The target was the bacterial ribosome hibernation promoting factor, a protein that helps hold ribosomes in an inactive state.

Target sequence: MQISVTFRHIEPSEALKNYITDRLKKFKRYLDGPVEAHVVLGLEKFRHLADVTINSNGRIIKGREENTDMYAAIDLVMDKIDMQLKRVRDKLRDKGDRSRPAAAIPPAEGPPAPQVRRRRVEVPAFQVNDAVELLQKGGQEVLVFTDVATGGLKVLYRRQDGALQLVEPDLG

The site engaged by the starting design, a minibinder of 76 residues, lay mainly on strands in the target's C-terminal region.

Starting binder sequence: GFKADIYVFPPGTLLFEVASFPGKKFEGYDVELFDKDVNIKIALAKRDGAIFLIVVAKLGDFYRVTVVLLKPPPNQ

Co-folded model of the target and the binder:
Amino acid sequence: MQISVTFRHIEPSEALKNYITDRLKKFKRYLDGPVEAHVVLGLEKFRHLADVTINSNGRIIKGREENTDMYAAIDLVMDKIDMQLKRVRDKLRDKGDRSRPAAAIPPAEGPPAPQVRRRRVEVPAFQVNDAVELLQKGGQEVLVFTDVATGGLKVLYRRQDGALQLVEPDLG
Amino acid sequence: GFKADIYVFPPGTLLFEVASFPGKKFEGYDVELFDKDVNIKIALAKRDGAIFLIVVAKLGDFYRVTVVLLKPPPNQ
Repeated sequence: MQISVTFRHIEPSEALKNYITDRLKKFKRYLDGPVEAHVVLGLEKFRHLADVTINSNGRIIKGREENTDMYAAIDLVMDKIDMQLKRVRDKLRDKGDRSRPAAAIPPAEGPPAPQVRRRRVEVPAFQVNDAVELLQKGGQEVLVFTDVATGGLKVLYRRQDGALQLVEPDLG
Repeated sequence: GFKADIYVFPPGTLLFEVASFPGKKFEGYDVELFDKDVNIKIALAKRDGAIFLIVVAKLGDFYRVTVVLLKPPPNQ
């Protein structure tokens, strides 16, 4: 577990750092794979802020709490995260991949940081064999399409080992 | 046919930042992750009869998230 603690407008404290670290280590038993935790402890006037972000194998768990006492703020945020981790653990029983950050987002300086571009498109329709051929020609890593034979939505992608995987969501 | 919302993240965006985007949008949904591939993650998000497909793809040095409404919520 990789833990980063940032103190904002408050003197760094080994006691607080140790307390947070000990609480965060208990979450490791709910998590698989690489875990990164980022903690911001701050003070604005008389409000103590505890802001915690955990990245566990691509899943993000966040909590933010304020209190008149820093230890109380930490306890509240850790309880919130504990509840979220129990739900996430149940959903991640079959997960396989680790998340590995390649590089940090550049910090905001001068012009605003680039924004996420959003488009709305119609999902294209293919026969499965045509989708396979299109993927095999290259330039495409994943195809989300409507199967003309069934009318159902499908995802075709190339796995890391080179094999093609077809996924058909089950709508019940 | 189906409609897809496609979100393209700038190069250098970290995976945990990309993953938090669908997490915030689908807060309160029952989310099931299907895929174990390093470059592709596929999930279903379900709530109150609504079902969304979420595909997170790493394409070279950037991420693309595709969101498809598979089953709409019931009309009220």

The binder's first strand paired, backbone to backbone, with the arginine-rich target stretch from R117 to V123. Its other strands covered a largely hydrophobic target surface that included V142, L153, V155, Y157, V167 and P169, with R159 and Q160 at the edge. All structures and binding effects described here were computed, and only experiments could confirm them. Every replacement was made in the binder.

The first variant carried V8→I, in the first strand, where the valine made a backbone hydrogen bond with target R117. Computed binding stayed about the same, and the starting design was retained. In a shifted pose, isoleucine kept that bond and also rested against R117, while binder Y7 gained a hydrogen bond to target R118. These added contacts brought no evident advantage.

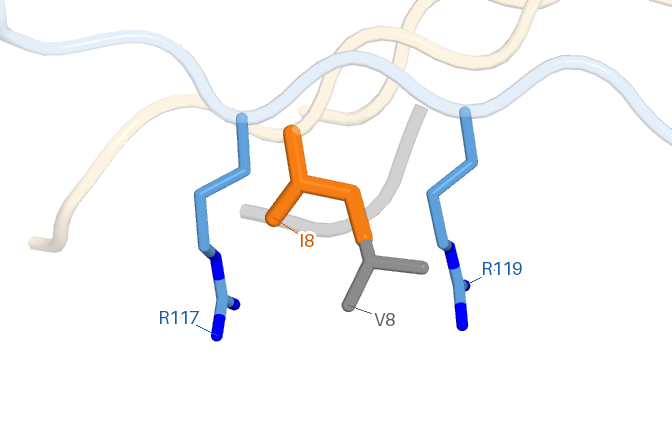
V8→I near target R117 and R119, with the old side chain in gray, the new one in orange and target residues in blue. In every panel, a dashed line is a polar contact in that particular model; some don't hold up in repeat predictions, and the text doesn't count them.

F34→L changed a residue in the second strand that had no lasting contact with the target. This variant came out ahead in the prediction and became the best design so far. The leucine settled against target V167 and P169, the pose shifted, and binder D37 gained a salt bridge with target R159. A smaller, more flexible hydrophobic side chain probably fitted this patch better than the ring had.

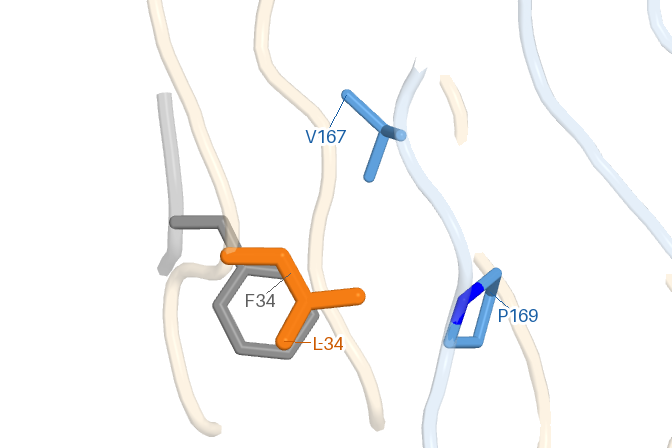
F34→L with target V167 and P169, the old binder laid onto the new pose.

With L34 carried forward, the next variant combined A4→E/V31→W/D37→Y. Binder A4 paired with the backbone of target V121, and V31, in the second strand, had no stable partner. D37, further along that strand, lay against target Y157, formed the salt bridge with R159 and hydrogen-bonded to the backbone of Q160. The variant scored below the best design so far. Tyrosine still touched those target residues but made neither polar bond. Binder E4 added packing with target V121 and V123, I6 lost its packing with V121, and W31 found no partner. Losing the aspartate's bonds was a plausible cause, though its effect was not isolated.

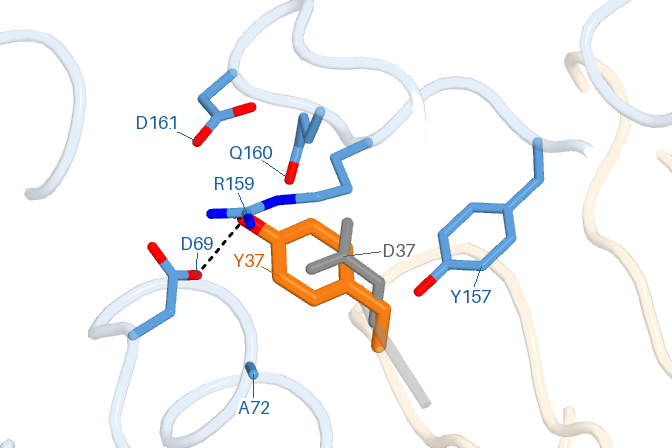
D37→Y with target D69, A72, Y157, R159, Q160 and D161, the old binder laid onto the new pose.

In the binder's helix, F16→V replaced a ring that made no consistent contact with the target. The prediction hardly moved, and the replacement was not kept. Valine did not engage the target either, which probably explained the indifference.

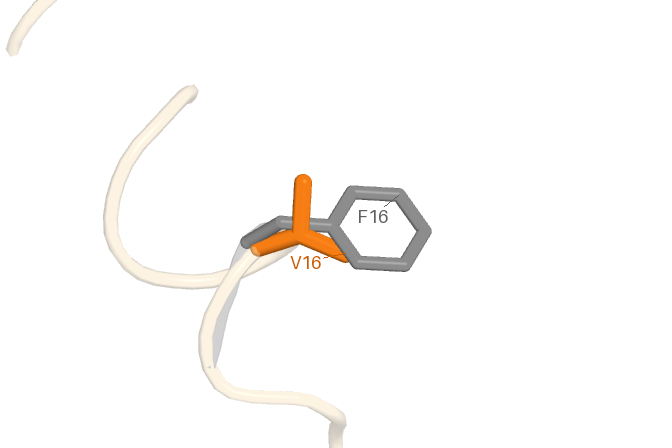
F16→V, with the old binder laid onto the new pose.

K3→H/I6→D/Y7→W altered the first strand. Binder K3 only grazed target V121, E122 and V123; I6 paired with the backbone of R119 and leaned on V121; and Y7 lay across V116 and R118. Computed binding went down. Histidine met target E122 and tryptophan kept the tyrosine's partners, while aspartate preserved the backbone bond but gave up the packing with V121. The pose shifted, and binder V55 parted from target V155. Putting a charge where a hydrophobic side chain had covered a valine may have been costly, but the other replacements could also have contributed.

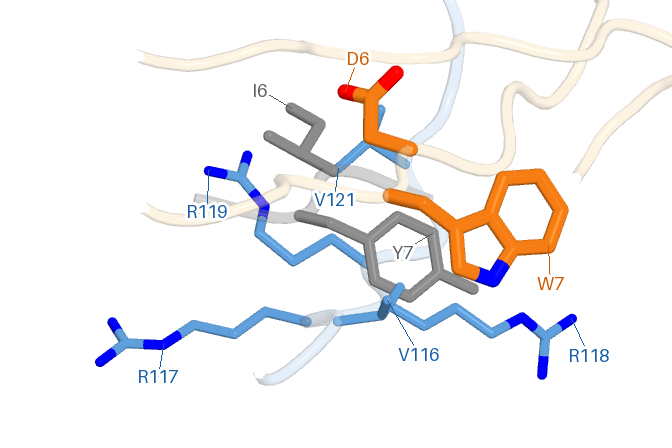
I6→D/Y7→W with target V116, R117, R118, R119 and V121.

G12→K placed a long, charged side chain in the loop after the first strand, where glycine had no regular target contact. The variant scored level with the best design so far, which stayed in place. Lysine found no partner. Binder V55 again lost touch with target V155, suggesting that this contact alone mattered little.

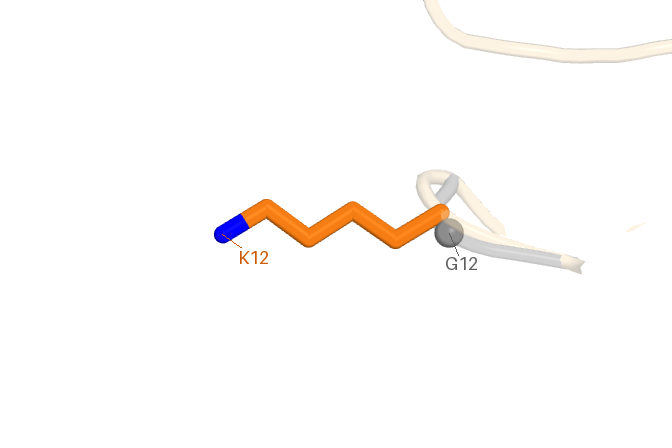
G12→K, with the old binder laid onto the new pose.

Next came G23→E/D35→I/V55→W. Binder G23, in the helix, had no persistent contact. D35, in the second strand, hydrogen-bonded to target Y157 and touched V167, and V55, in the fourth strand, sat against target V155. The variant fell far behind in the prediction. Isoleucine lay against target V155 and Y157 without the hydrogen bond, tryptophan reached V142 and V144, and glutamate stayed unengaged. As the pose shifted, binder D37, V38 and I42 lost their packing with target R159, Q160 and V155, respectively. Binder F2 and L44 gained contacts, but its R64 came near the like-charged target R119. The bulky tryptophan, the missing hydrogen bond or both may have upset the fit.

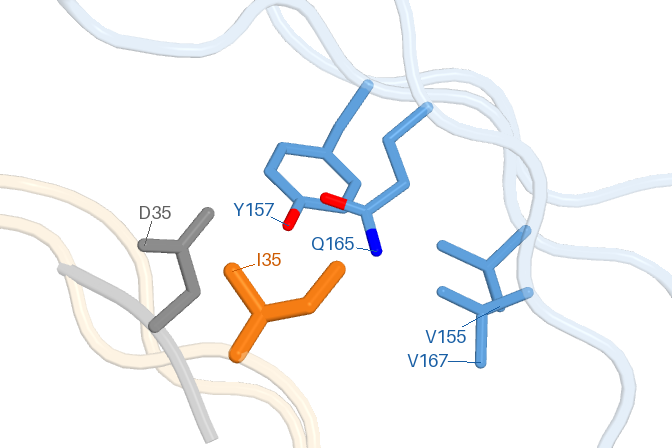
D35→I with target V155, Y157, Q165 and V167.

I6→M exchanged the first-strand residue that paired with target R119 and rested on V121. By the model, the variant was about as likely to bind as before, and it was not carried forward. Methionine preserved both interactions, although binder V55 slipped off target V155. The position appeared to accept another hydrophobic side chain of similar size.

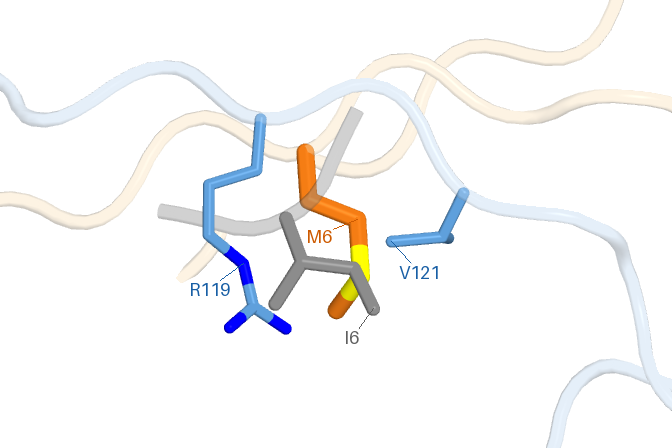
I6→M with target R119 and V121.

D30→A removed a charge from a second-strand position with no sustained target contact. Computed binding was essentially unchanged, so the aspartate stayed. Alanine was equally uninvolved, as might be expected outside the interface.

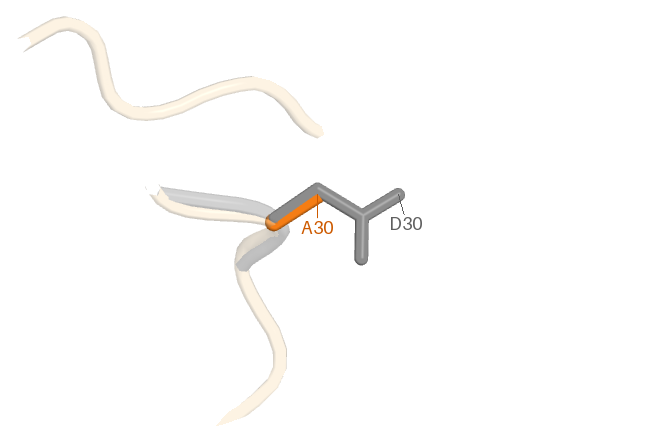
D30→A, with the old binder laid onto the new pose.

Another variant joined L15→Y/K36→R/D37→I. Binder L15, in the helix, had no firm contact, K36 merely brushed target Y157 and R159, and D37 held its polar bonds to target R159 and Q160. The combination scored far below the best design so far. The model could not place this binder reliably, so no new contacts could be read. Isoleucine's inability to make the aspartate's side-chain bonds offered one possible reason, without excluding the other replacements.

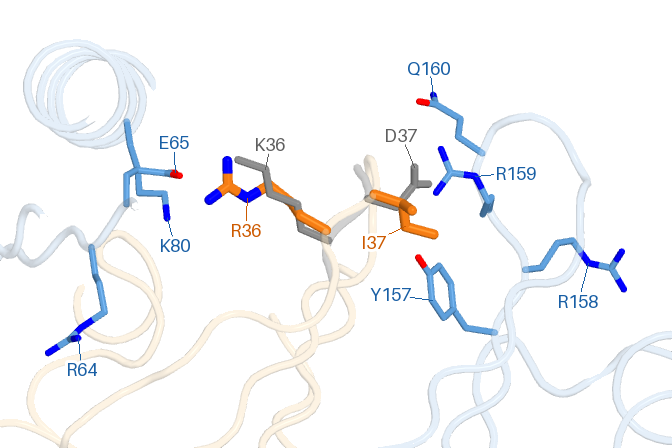
K36→R/D37→I with target R64, E65, K80, Y157, R158, R159 and Q160, the variant laid onto the earlier design's pose.

In Y7→F/D37→V/V38→H, the tyrosine had covered target V116 and R118, the aspartate had bonded to R159 and Q160, and the loop valine had touched Q160. By the model, this variant was less likely to bind. Binder F7 and H38 kept their predecessors' partners, whereas V37 lay against target Y157 and R159 with no polar bonds. In the shifted pose, binder D35 took up a salt bridge with target R159 but left V167. Every variant lacking D37 had thus fallen behind, which pointed to its polar bonds, although other replacements always accompanied the loss.

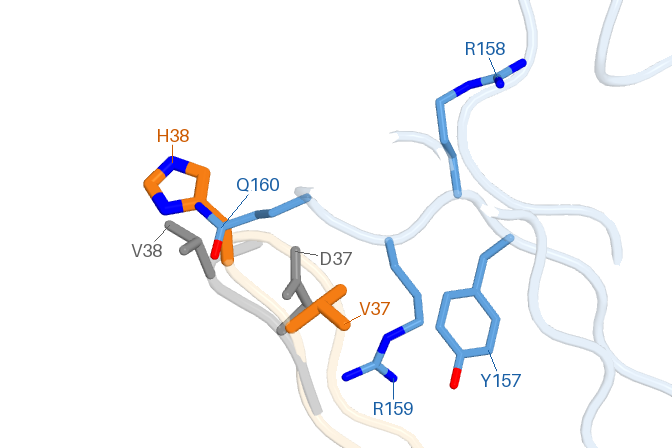
D37→V/V38→H with target Y157, R158, R159 and Q160, the old binder laid onto the new pose.

D30→N swapped the unengaged second-strand aspartate for its neutral amide. The variant came out neither ahead nor behind in the prediction and was set aside. Asparagine made no stable contact, and together with the alanine result this suggested that charge here was unimportant.

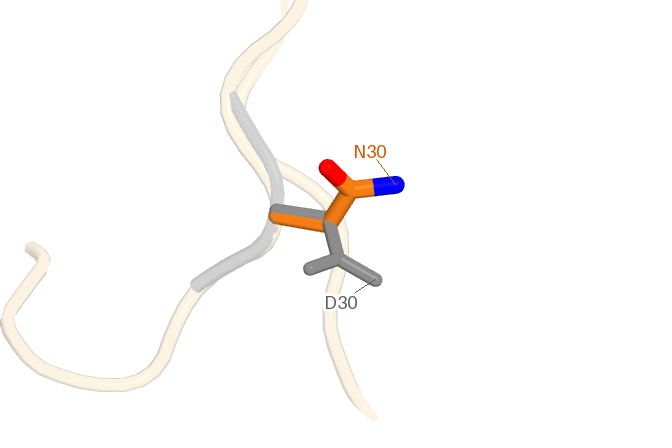
D30→N, with the old binder laid onto the new pose.

V8→D/F16→I/P22→L changed the first strand and the helix together. Binder V8 offered only its backbone bond to target R117, and neither F16 nor P22 had a lasting contact. Computed binding went up, making this the best design so far. Aspartate kept the backbone bond and added a salt bridge with target R119. In the shifted pose, the helix engaged the target's N-terminal region: binder I16 nestled among target I10, L16, H48 and M70, and binder L22 met target F46. Binder I6 also gained packing with target R119, as did binder F9 and T13 with target P114. Charge pairing and extra hydrophobic burial were both plausible contributors, and removing a proline may have helped the helix, but no single replacement could be credited.

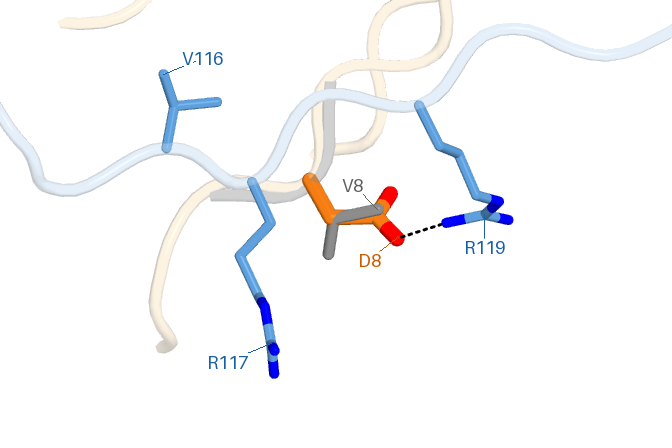
V8→D with target V116, R117 and R119, the old binder laid onto the new pose.

On that background, K36→E reversed the charge of a second-strand residue that only skimmed target Y157. The variant scored about the same, and lysine was retained. Glutamate made just glancing contact with target Y157 and R159, apparently too little for its charge to count.

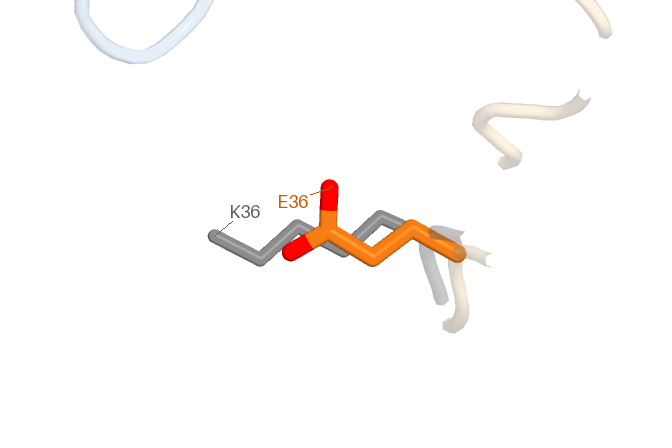
K36→E in close-up.

L14→F enlarged a loop residue just before the helix, where leucine rested on target S13. Computed binding held roughly steady, and the replacement was not adopted. Phenylalanine had no consistent partner, binder I16 lost target H48 and M70, and binder A19 lost target L43. The contacts did not explain why these losses cost so little.

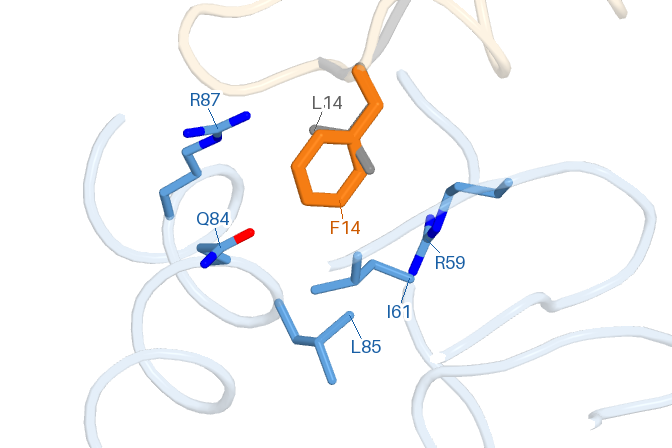
L14→F with target R59, I61, Q84, L85 and R87, the old binder laid onto the new pose.

V38→E introduced a charge at the loop position that touched target Q160. The prediction put it about even with the best design so far, which was kept. Glutamate still lay against Q160, and in a shifted pose binder K3 gained packing with target E122. The helix again lost its contacts with target L43, H48 and M70, suggesting that these were dispensable.

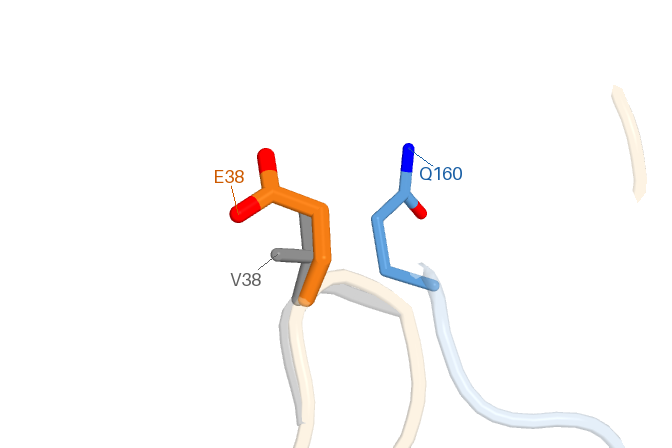
V38→E with target Q160, the old binder laid onto the new pose.

The best design overall carried V8→D/F16→I/P22→L/F34→L. It came out far ahead of the starting design in the prediction, and its interface was modelled with confidence.

Final binder sequence: GFKADIYDFPPGTLLIEVASFLGKKFEGYDVELLDKDVNIKIALAKRDGAIFLIVVAKLGDFYRVTVVLLKPPPNQ

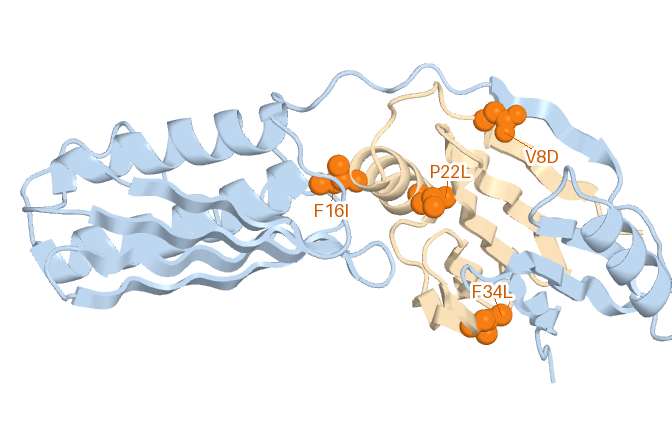
The whole final complex, with the target in pale blue, the binder in pale orange and the side chains that differ from the start as orange spheres.

Taken together, the predictions favored a binder whose residues 2, 4, 6 and 8 paired with the target backbone from V123 to R117. In the best design, acidic D5 and D8 faced the target's arginines, a hydrophobic residue at position 6 covered target V121, and an aromatic one at position 7 lay over target V116 and R118. On the second strand, the predictions favored leucine over phenylalanine at position 34, against target V167 and P169, the only gain traced to a single replacement. They also favored keeping aspartates at positions 35 and 37 for polar bonds to target Y157, R159 and Q160, beside the hydrophobic face formed by binder I40, I42, L53 and L70. Aliphatic residues at helix positions 16 and 22, reaching target I10, L16 and F46, were favored in combination with binder D8.

The changes to avoid, each seen only alongside others, were hydrophobic or aromatic residues in place of binder D35 or D37, an aspartate at position 6 and a tryptophan at position 55. The single replacements tried at binder positions 12, 14, 30, 36 and 38 made little difference to predicted binding.